An isoleucine just after the first residue of the target, a cytotoxin from the Terrabacteria group, offered a hydrophobic surface that both chains of an antibody Fv reached. Around it lay strands, a loop bearing a glutamate, and helices rich in charged side chains.

Target sequence: MIVGRTERFKRAAKKLSREDRARLDRALERFAQNPSHPSLGVKRIQATDRIWEGRASDSLRFTFERIEAGIVLRNVGAHDETLKNP

Starting heavy chain (HC) and light chain (LC): VH: QVQLLESGGKLVKPGGSLRLSCAASGFTGRVIFMIWIRQAPGKGLEWISYIRVSDNKIIYADSLMGRFTISRDNAKNSLYLQMNSLRTEDTAVYYCARLSSGPISALDDDTIKLHWGQGTLVTVSS VL: DIVMTQSPLSLPVTPGEPASISCRSSQSLSGNSEFSFLEWYLQKPGQSPQLLIYLASFRASGVPDRFSGSGSGTDFTLKISRVEAEDAGVYYCMQSLKGSRTFGGGTKVEIK

This is the structural model for those sequences.
Amino acid sequence: MIVGRTERFKRAAKKLSREDRARLDRALERFAQNPSHPSLGVKRIQATDRIWEGRASDSLRFTFERIEAGIVLRNVGAHDETLKNP
Amino acid sequence: QVQLLESGGKLVKPGGSLRLSCAASGFTGRVIFMIWIRQAPGKGLEWISYIRVSDNKIIYADSLMGRFTISRDNAKNSLYLQMNSLRTEDTAVYYCARLSSGPISALDDDTIKLHWGQGTLVTVSS
Amino acid sequence: DIVMTQSPLSLPVTPGEPASISCRSSQSLSGNSEFSFLEWYLQKPGQSPQLLIYLASFRASGVPDRFSGSGSGTDFTLKISRVEAEDAGVYYCMQSLKGSRTFGGGTKVEIK
């Protein structure tokens, strides 16, 4: 699948520790293999029509938009941050 | 290495039919789309059709609806284009293409690649 | 059908100078998305086309950062900040909003 990355997502991802980046990388690869994998907790953000959330770890969330060929990553960070800025 | 090889292009009379083939090898990443595109001599690109690999969704260009059929054979790693009711304006080099992605990373540059074959020439003339 | 209109048709450029190519669609390419479903391709002389930009502004794998895409809705621009000799060829925009795709007519970039 295509994985697009906004500038906001790239900036947020650069702030992650190497360990959290590795968790994010593994989550994205798992998503590409199976978007419905239970560990990802993929769900639509209730206040939006088109923005989705997934889990990279208990404390690390990422947000994305679905497109025909894949996803565009919008933000990553703690749960509160990704809810306020999806 | 990734290779796409089209075959089957030849001279056909108007109203005729022709089947093009595209053999693929060397793909190691995820294939997203399998695509046919054509280019008339001295003209621009024209998209024909794709298959989306994840769910086998097929879409055609509106101008070609009902005349062309895309299909694939996974066992032979091949893509096909059946062309019917050919017209002189269908004269073109026909390319197969595959949109693919490599391993996914949060920060590395996008691994999206579009792979093209060399093309096969279809000529529709009296 | 979504009609894609490119300008200029031909663009002679001195090496090292910037270049700008316009693409306009007959309808918005955003659909229900924050993103615009527009791609840019380059066909170098004697070569198959290559993908440069997708979703209006994202560079494909291996594309130099001197290439940038911008725009939304119906108006889109491809910019080359400093043209190199290897950038010669025909540039196409393509809409990918609907199931069917349509290319623009092409812009031939020539190095003087």

Residues are numbered sequentially along each chain, not by an antibody scheme, and those without an HC or LC label belong to the target. All structures and effects came from computation, with nothing measured in the laboratory. Each round mutated the best design so far and was compared with it, and mutations were kept only when predicted affinity rose. They came in pairs, so neither partner's share was certain.

Round 1 combined HC I58->K in CDR-H2, where the isoleucine had no steady target contact, with HC D108->G in CDR-H3, where the aspartate grazed R5. Predicted affinity rose, and both mutations were kept. Neither new residue gained a contact, although HC R52 traded a hydrogen bond to the E68 backbone for a salt bridge with its side chain. The benefit may have been indirect, perhaps through glycine's backbone freedom.

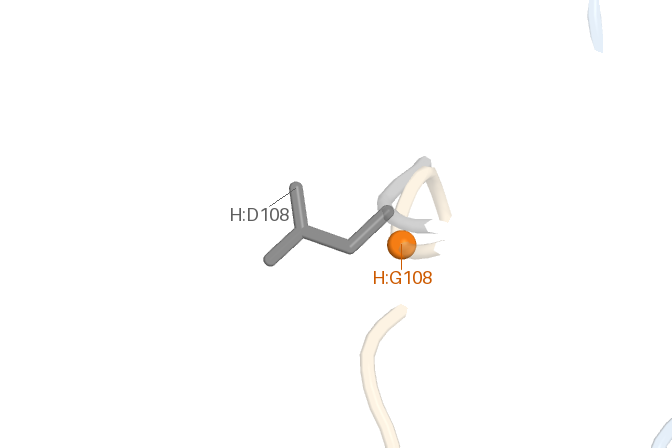
HC D108->G, with no target residue near enough to draw; close-ups show old side chains in gray, new ones in orange and target residues in blue. Throughout, dashed lines are the polar contacts of just the one model drawn; only those that persist from model to model count as bonds in the text.

Round 2 tested HC Y50->D and HC S101->A. The tyrosine had hydrogen-bonded to E68, and the serine to the M1 backbone. The pair lowered predicted affinity. HC D50 made no steady contact, HC A101 only brushed M1, and LC R101 lost its salt bridge with E68. Replacing a ring with a negative charge near a glutamate was a plausible cost, as was removing the serine hydroxyl.

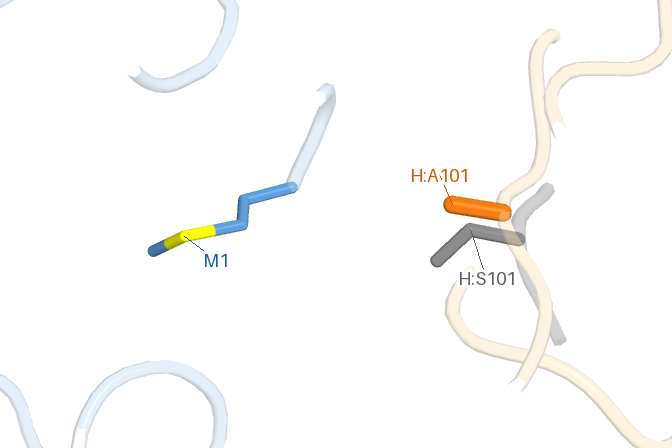
HC S101->A beside target M1.

In round 3, HC I32->W altered a CDR-H1 residue lying against M1, I2 and A69, while LC L55->Y altered a CDR-L2 residue resting on I67. Predicted affinity fell sharply, and the complex could not be modelled with confidence. That left no contacts to read, but either aromatic ring may have been too bulky for its place.

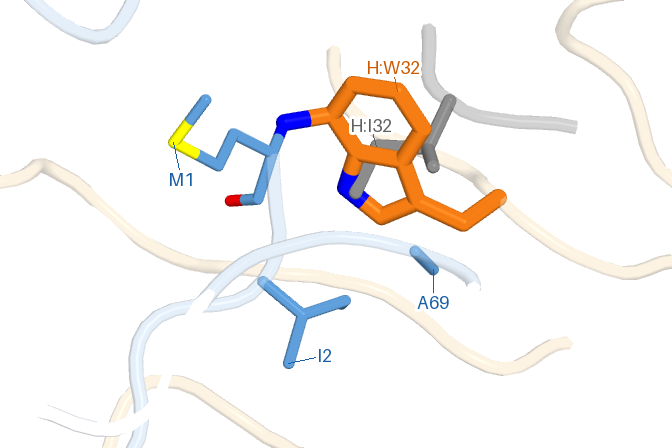
HC I32->W with target M1, I2 and A69.

Round 4 made HC A106->D and HC L107->D in CDR-H3. The alanine had packed against F9 and L24, its backbone hydrogen-bonding to R5 and D25; the leucine had lain along K10, A13, K14 and R21. A large fall in predicted affinity followed, with no reliable binding geometry. Lysine and arginine have long hydrocarbon stems, so this positive patch probably acted as a greasy surface that short, charged aspartates could not cover.

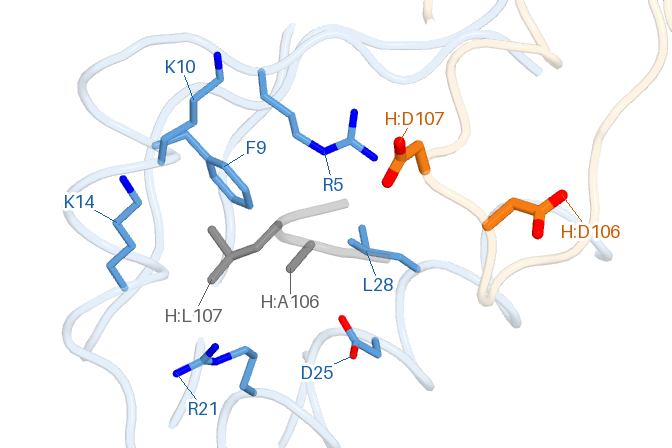
HC A106->D and HC L107->D laid onto the earlier pose, with target R5, F9, K10, K14, R21, D25 and L28.

Round 5 paired LC S33->G, at a CDR-L1 serine hydrogen-bonded to E65, with LC G99->R, at a CDR-L3 position without steady contact. Predicted affinity went down. The new glycine merely skimmed R50 and E65, and the arginine found no partner. A hydrogen bond had apparently been given up for nothing in return.

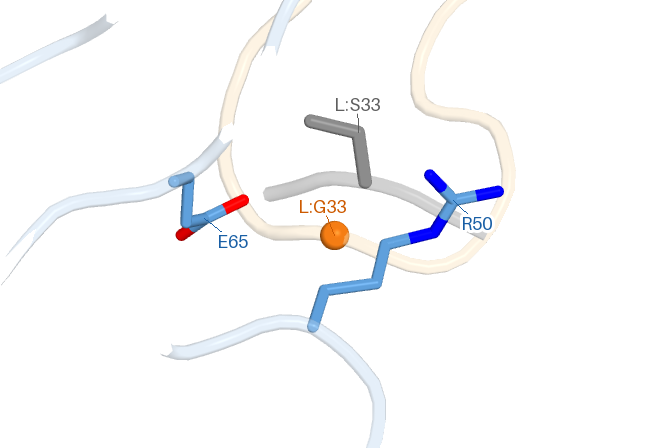
LC S33->G near target R50 and E65.

HC F33->W and HC S101->D made up round 6. The phenylalanine in CDR-H1 had rested on E68 and A69, and the serine had bonded to the M1 backbone. Predicted affinity dropped steeply. HC D101 kept that bond and packed on M1, but the tryptophan had no steady contact. HC I32 also lost A69 and HC R52 its salt bridge, suggesting a disturbed fit against the E68 loop.

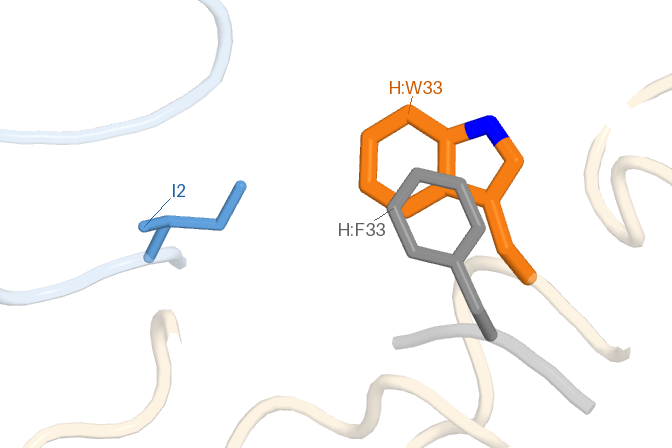
HC F33->W near target I2, with the old binder laid onto the new pose.

Round 7 introduced LC F35->Y, whose ring had covered T6, E65 and V72, and LC S100->P, at a site with no steady contact. The result was a fall in predicted affinity. The tyrosine retained only V72, and the proline gained no contact. The added hydroxyl may have displaced the ring, or proline may have constrained CDR-L3.

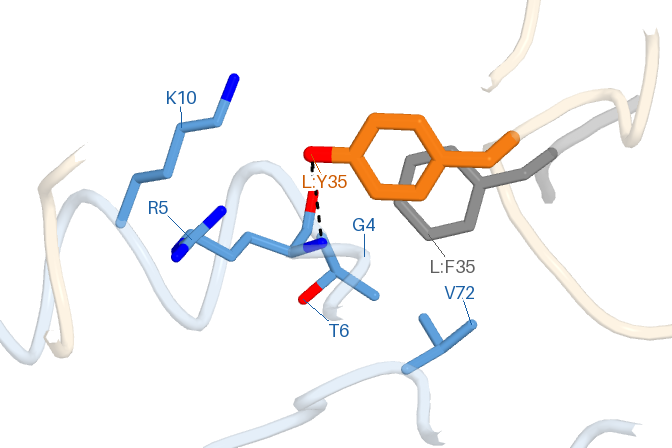
LC F35->Y with target G4, R5, T6, K10 and V72, the old binder laid onto the new pose.

Round 8 tried HC S105->Q, where the backbone bonded to R5, and HC L107->E, at the leucine spanning K10, A13, K14 and R21. Predicted affinity fell a long way. The glutamine preserved the backbone bond, which needs no particular side chain. The glutamate formed a salt bridge with R21 but abandoned the other residues, while HC F33 and HC S101 lost their contacts. An exposed ion pair seemed a poor substitute for broad nonpolar packing.

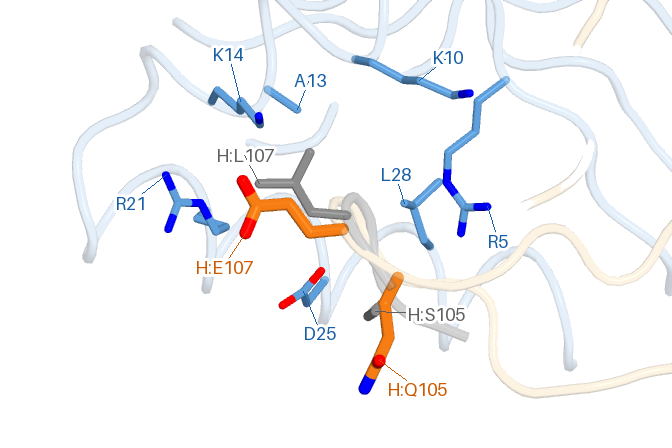
HC L107->E and HC S105->Q with target R5, K10, A13, K14, R21, D25 and L28.

In round 9, LC F35->P replaced the ring on T6, E65 and V72, and LC L55->M replaced the leucine on I67. Together they reduced predicted affinity. Proline touched only V72, methionine moved to G4, and the salt bridges from HC R52 to E68 and from LC E34 to R74 disappeared. As in round 7, narrower coverage at LC position 35 was a likely contributor.

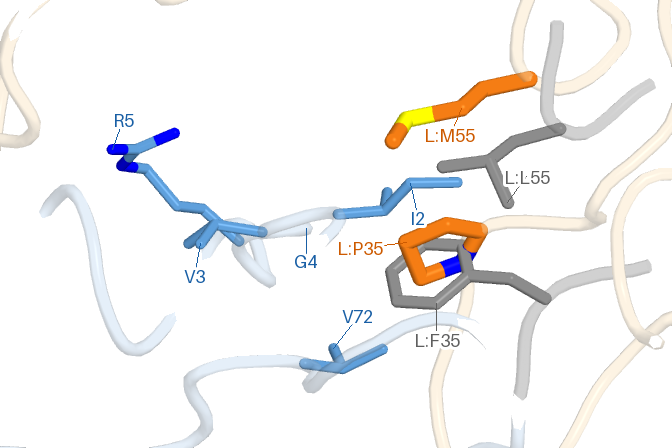
LC F35->P and LC L55->M with target I2, V3, G4, R5 and V72, the old binder laid onto the new pose.

Round 10 brought together HC T111->G, at a CDR-H3 residue with no steady contact, and LC F58->M, at a CDR-L2 ring then lying on G4, R5 and V72. Predicted affinity rose, making this the best design so far. Methionine touched only G4 and glycine nothing, so their own contacts did not explain the gain. The loops may have settled better: HC L99 regained I2, HC I104 recovered its backbone bond to E29, and HC R52 switched back to the E68 backbone.

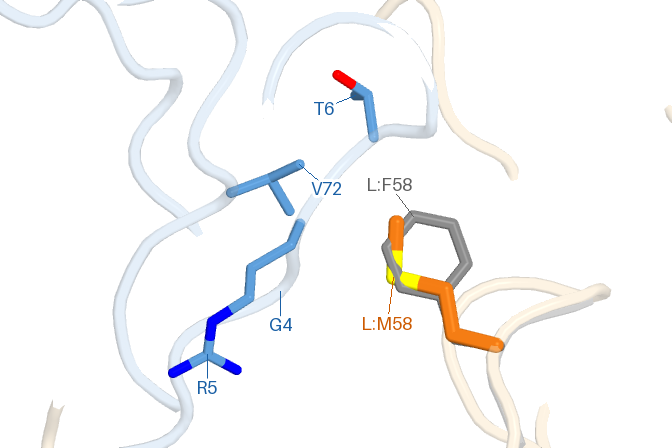
LC F58->M with target G4, R5, T6 and V72.

Round 11 combined HC Y50->F, at the tyrosine that packed on and hydrogen-bonded to E68, with LC L55->M, at the leucine on I67. Up went predicted affinity, and both were carried forward. The phenylalanine barely reached E68, but the LC G99 backbone now bonded to that residue, and the flexible methionine lay on I2 and G4. The tyrosine hydroxyl thus appeared dispensable, pointing to other causes in round 2. Likewise, the proline became the stronger suspect in round 9, although the background differed.

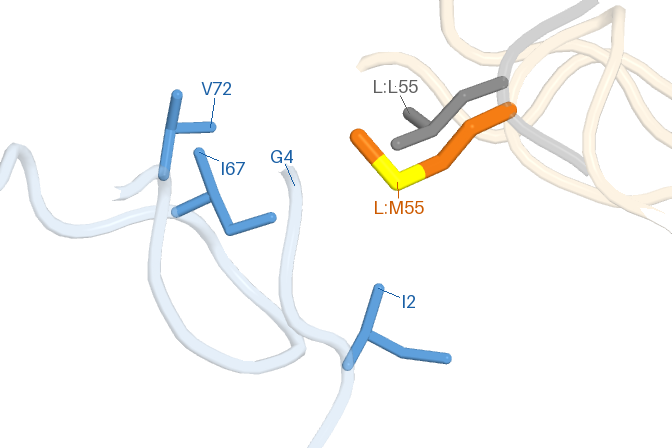
LC L55->M with target I2, G4, I67 and V72, the old binder laid onto the new pose.

Round 12 made HC L107->S and LC E34->S. The leucine still spanned K10, A13, K14 and R21; the glutamate touched T6 and bonded to the E7 backbone, close to that residue's like charge. Predicted affinity declined. LC S34 bonded to E65, but HC S107 only grazed R5, and the antibody shifted, breaking the salt bridge from HC R30 to E29. Any relief of repulsion was probably outweighed by losing the leucine's packing.

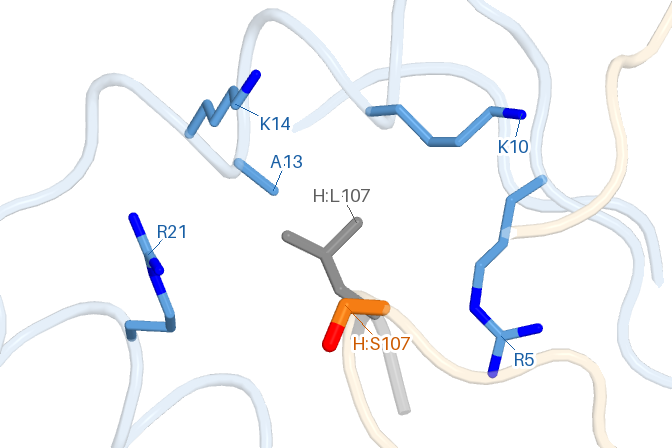
HC L107->S with target R5, K10, A13, K14 and R21.

Round 13 tested HC R30->D, at the CDR-H1 arginine that paired with E29 and both packed on and bonded to A32, alongside HC I112->V, at a CDR-H3 residue on I2. Predicted affinity was lower. The aspartate had no steady contact, the valine only brushed I2 through R5, and the pose moved. Reversing the charge facing E29 and shortening a side chain on I2 could each have loosened the fit.

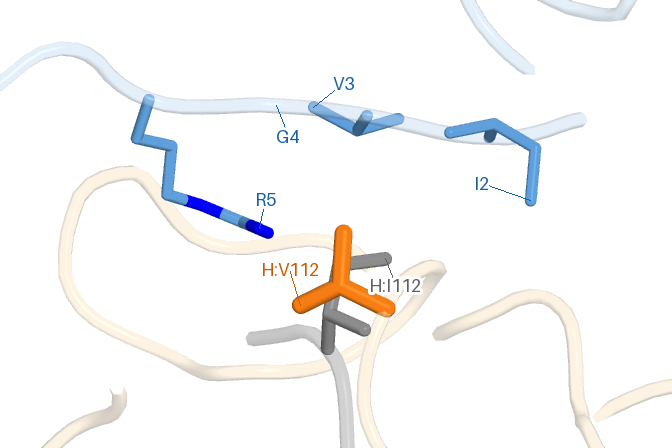
HC I112->V with target I2, V3, G4 and R5, the old binder laid onto the new pose.

In round 14, HC A106->I changed the alanine against F9 and L24, and LC R101->N changed the CDR-L3 arginine paired with E68. Predicted affinity plunged. The isoleucine kept the alanine's contacts and added R21, but the asparagine made no steady contact. The lost salt bridge was one likely cause. Crowding was another, since nearby HC I104 and HC S105 lost contacts with E29, A32 and D25.

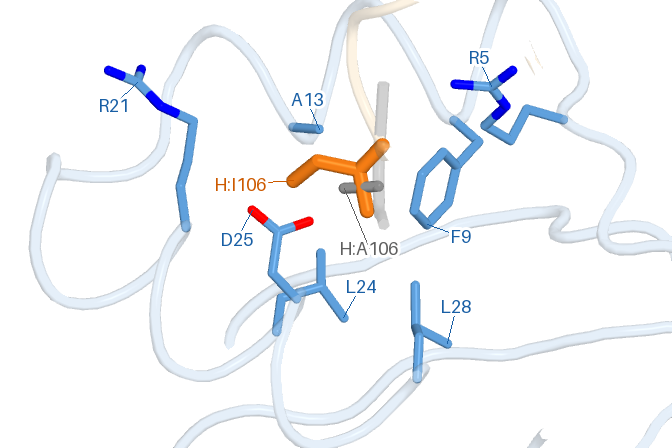
HC A106->I with target R5, F9, A13, R21, L24, D25 and L28.

Round 15 paired HC I104->Y with LC Y54->L. The isoleucine had packed on V3 and A32 and bonded through its backbone to E29; the framework tyrosine had rested on I2. The fall in predicted affinity was large. HC Y104 bonded to the M1 backbone and touched M1, V3, L28 and A32, but the E29 bond was gone and LC L54 scarcely reached I2. Extra contacts did not compensate, perhaps because I2 was less well covered.

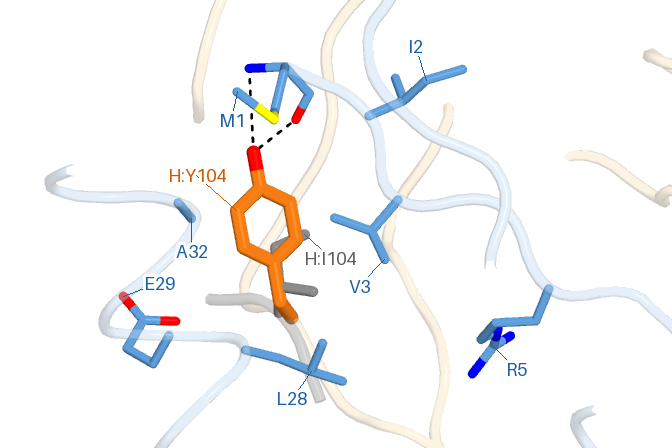
HC I104->Y with target M1, I2, V3, R5, L28, E29 and A32.

Round 16 tried HC F33->E, at the ring on A69, and LC Y54->G, at the ring on I2. Predicted affinity sank markedly. The glutamate hardly touched A69 and the glycine had no steady contact, while HC I32 lost A69, HC S101 lost M1 and HC I112 lost I2. Both rings may have supported their neighbors' packing, and a new acid near E68 was probably unwelcome.

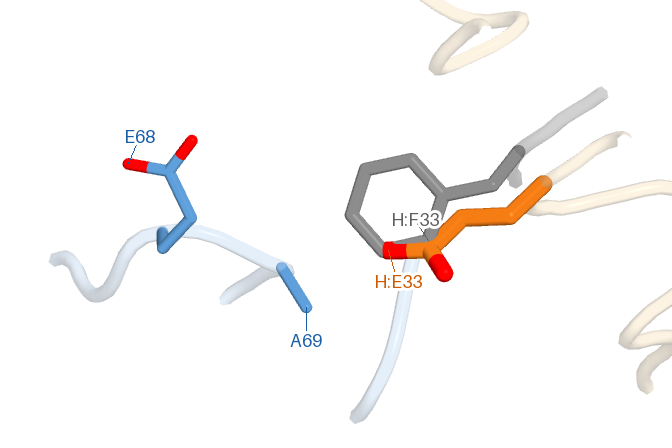
HC F33->E beside target E68 and A69.

The best design overall came from round 11, with a confidently modelled interface and predicted affinity far above the start. It carried HC Y50->F, I58->K, D108->G and T111->G, plus LC L55->M and F58->M.

Final sequences: VH: QVQLLESGGKLVKPGGSLRLSCAASGFTGRVIFMIWIRQAPGKGLEWISFIRVSDNKKIYADSLMGRFTISRDNAKNSLYLQMNSLRTEDTAVYYCARLSSGPISALGDDGIKLHWGQGTLVTVSS VL: DIVMTQSPLSLPVTPGEPASISCRSSQSLSGNSEFSFLEWYLQKPGQSPQLLIYMASMRASGVPDRFSGSGSGTDFTLKISRVEAEDAGVYYCMQSLKGSRTFGGGTKVEIK

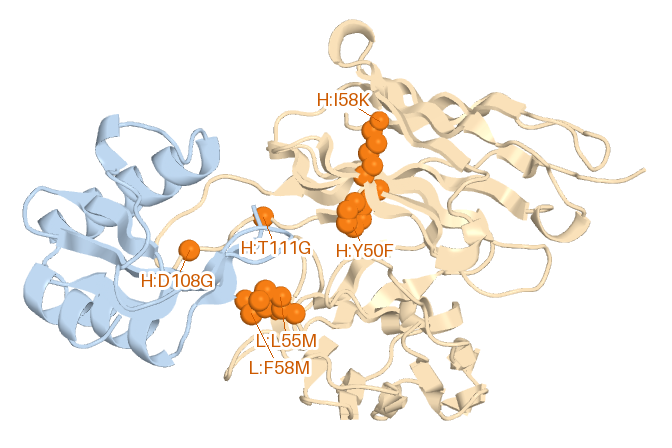
The whole final complex, with the target in pale blue, the antibody in pale orange and side chains that differ from the start as orange spheres.

The predictions favored nonpolar cover for target I2, supplied by HC I32, L99 and I112, the ring of LC Y54 and a flexible LC M55. They favored phenylalanine at HC 33 against A69 and at LC 35 across G4 to T6 and V72. In CDR-H3, the preferred pattern was a serine at HC 101 bonding to M1, isoleucine at HC 104, a small alanine at HC 106 against F9 and L24, and leucine at HC 107 along the lysine and arginine stems, with the backbone bonding to R5, D25 and E29. Arginines at HC 30 and LC 101 suited E29 and E68.

The gains came from mutations around this core, with glycine tolerated at HC 108 and 111. The predictions argued against acids facing target glutamates, polar replacements for HC L107, larger side chains in already filled spaces, and trading away established packing for a new salt bridge.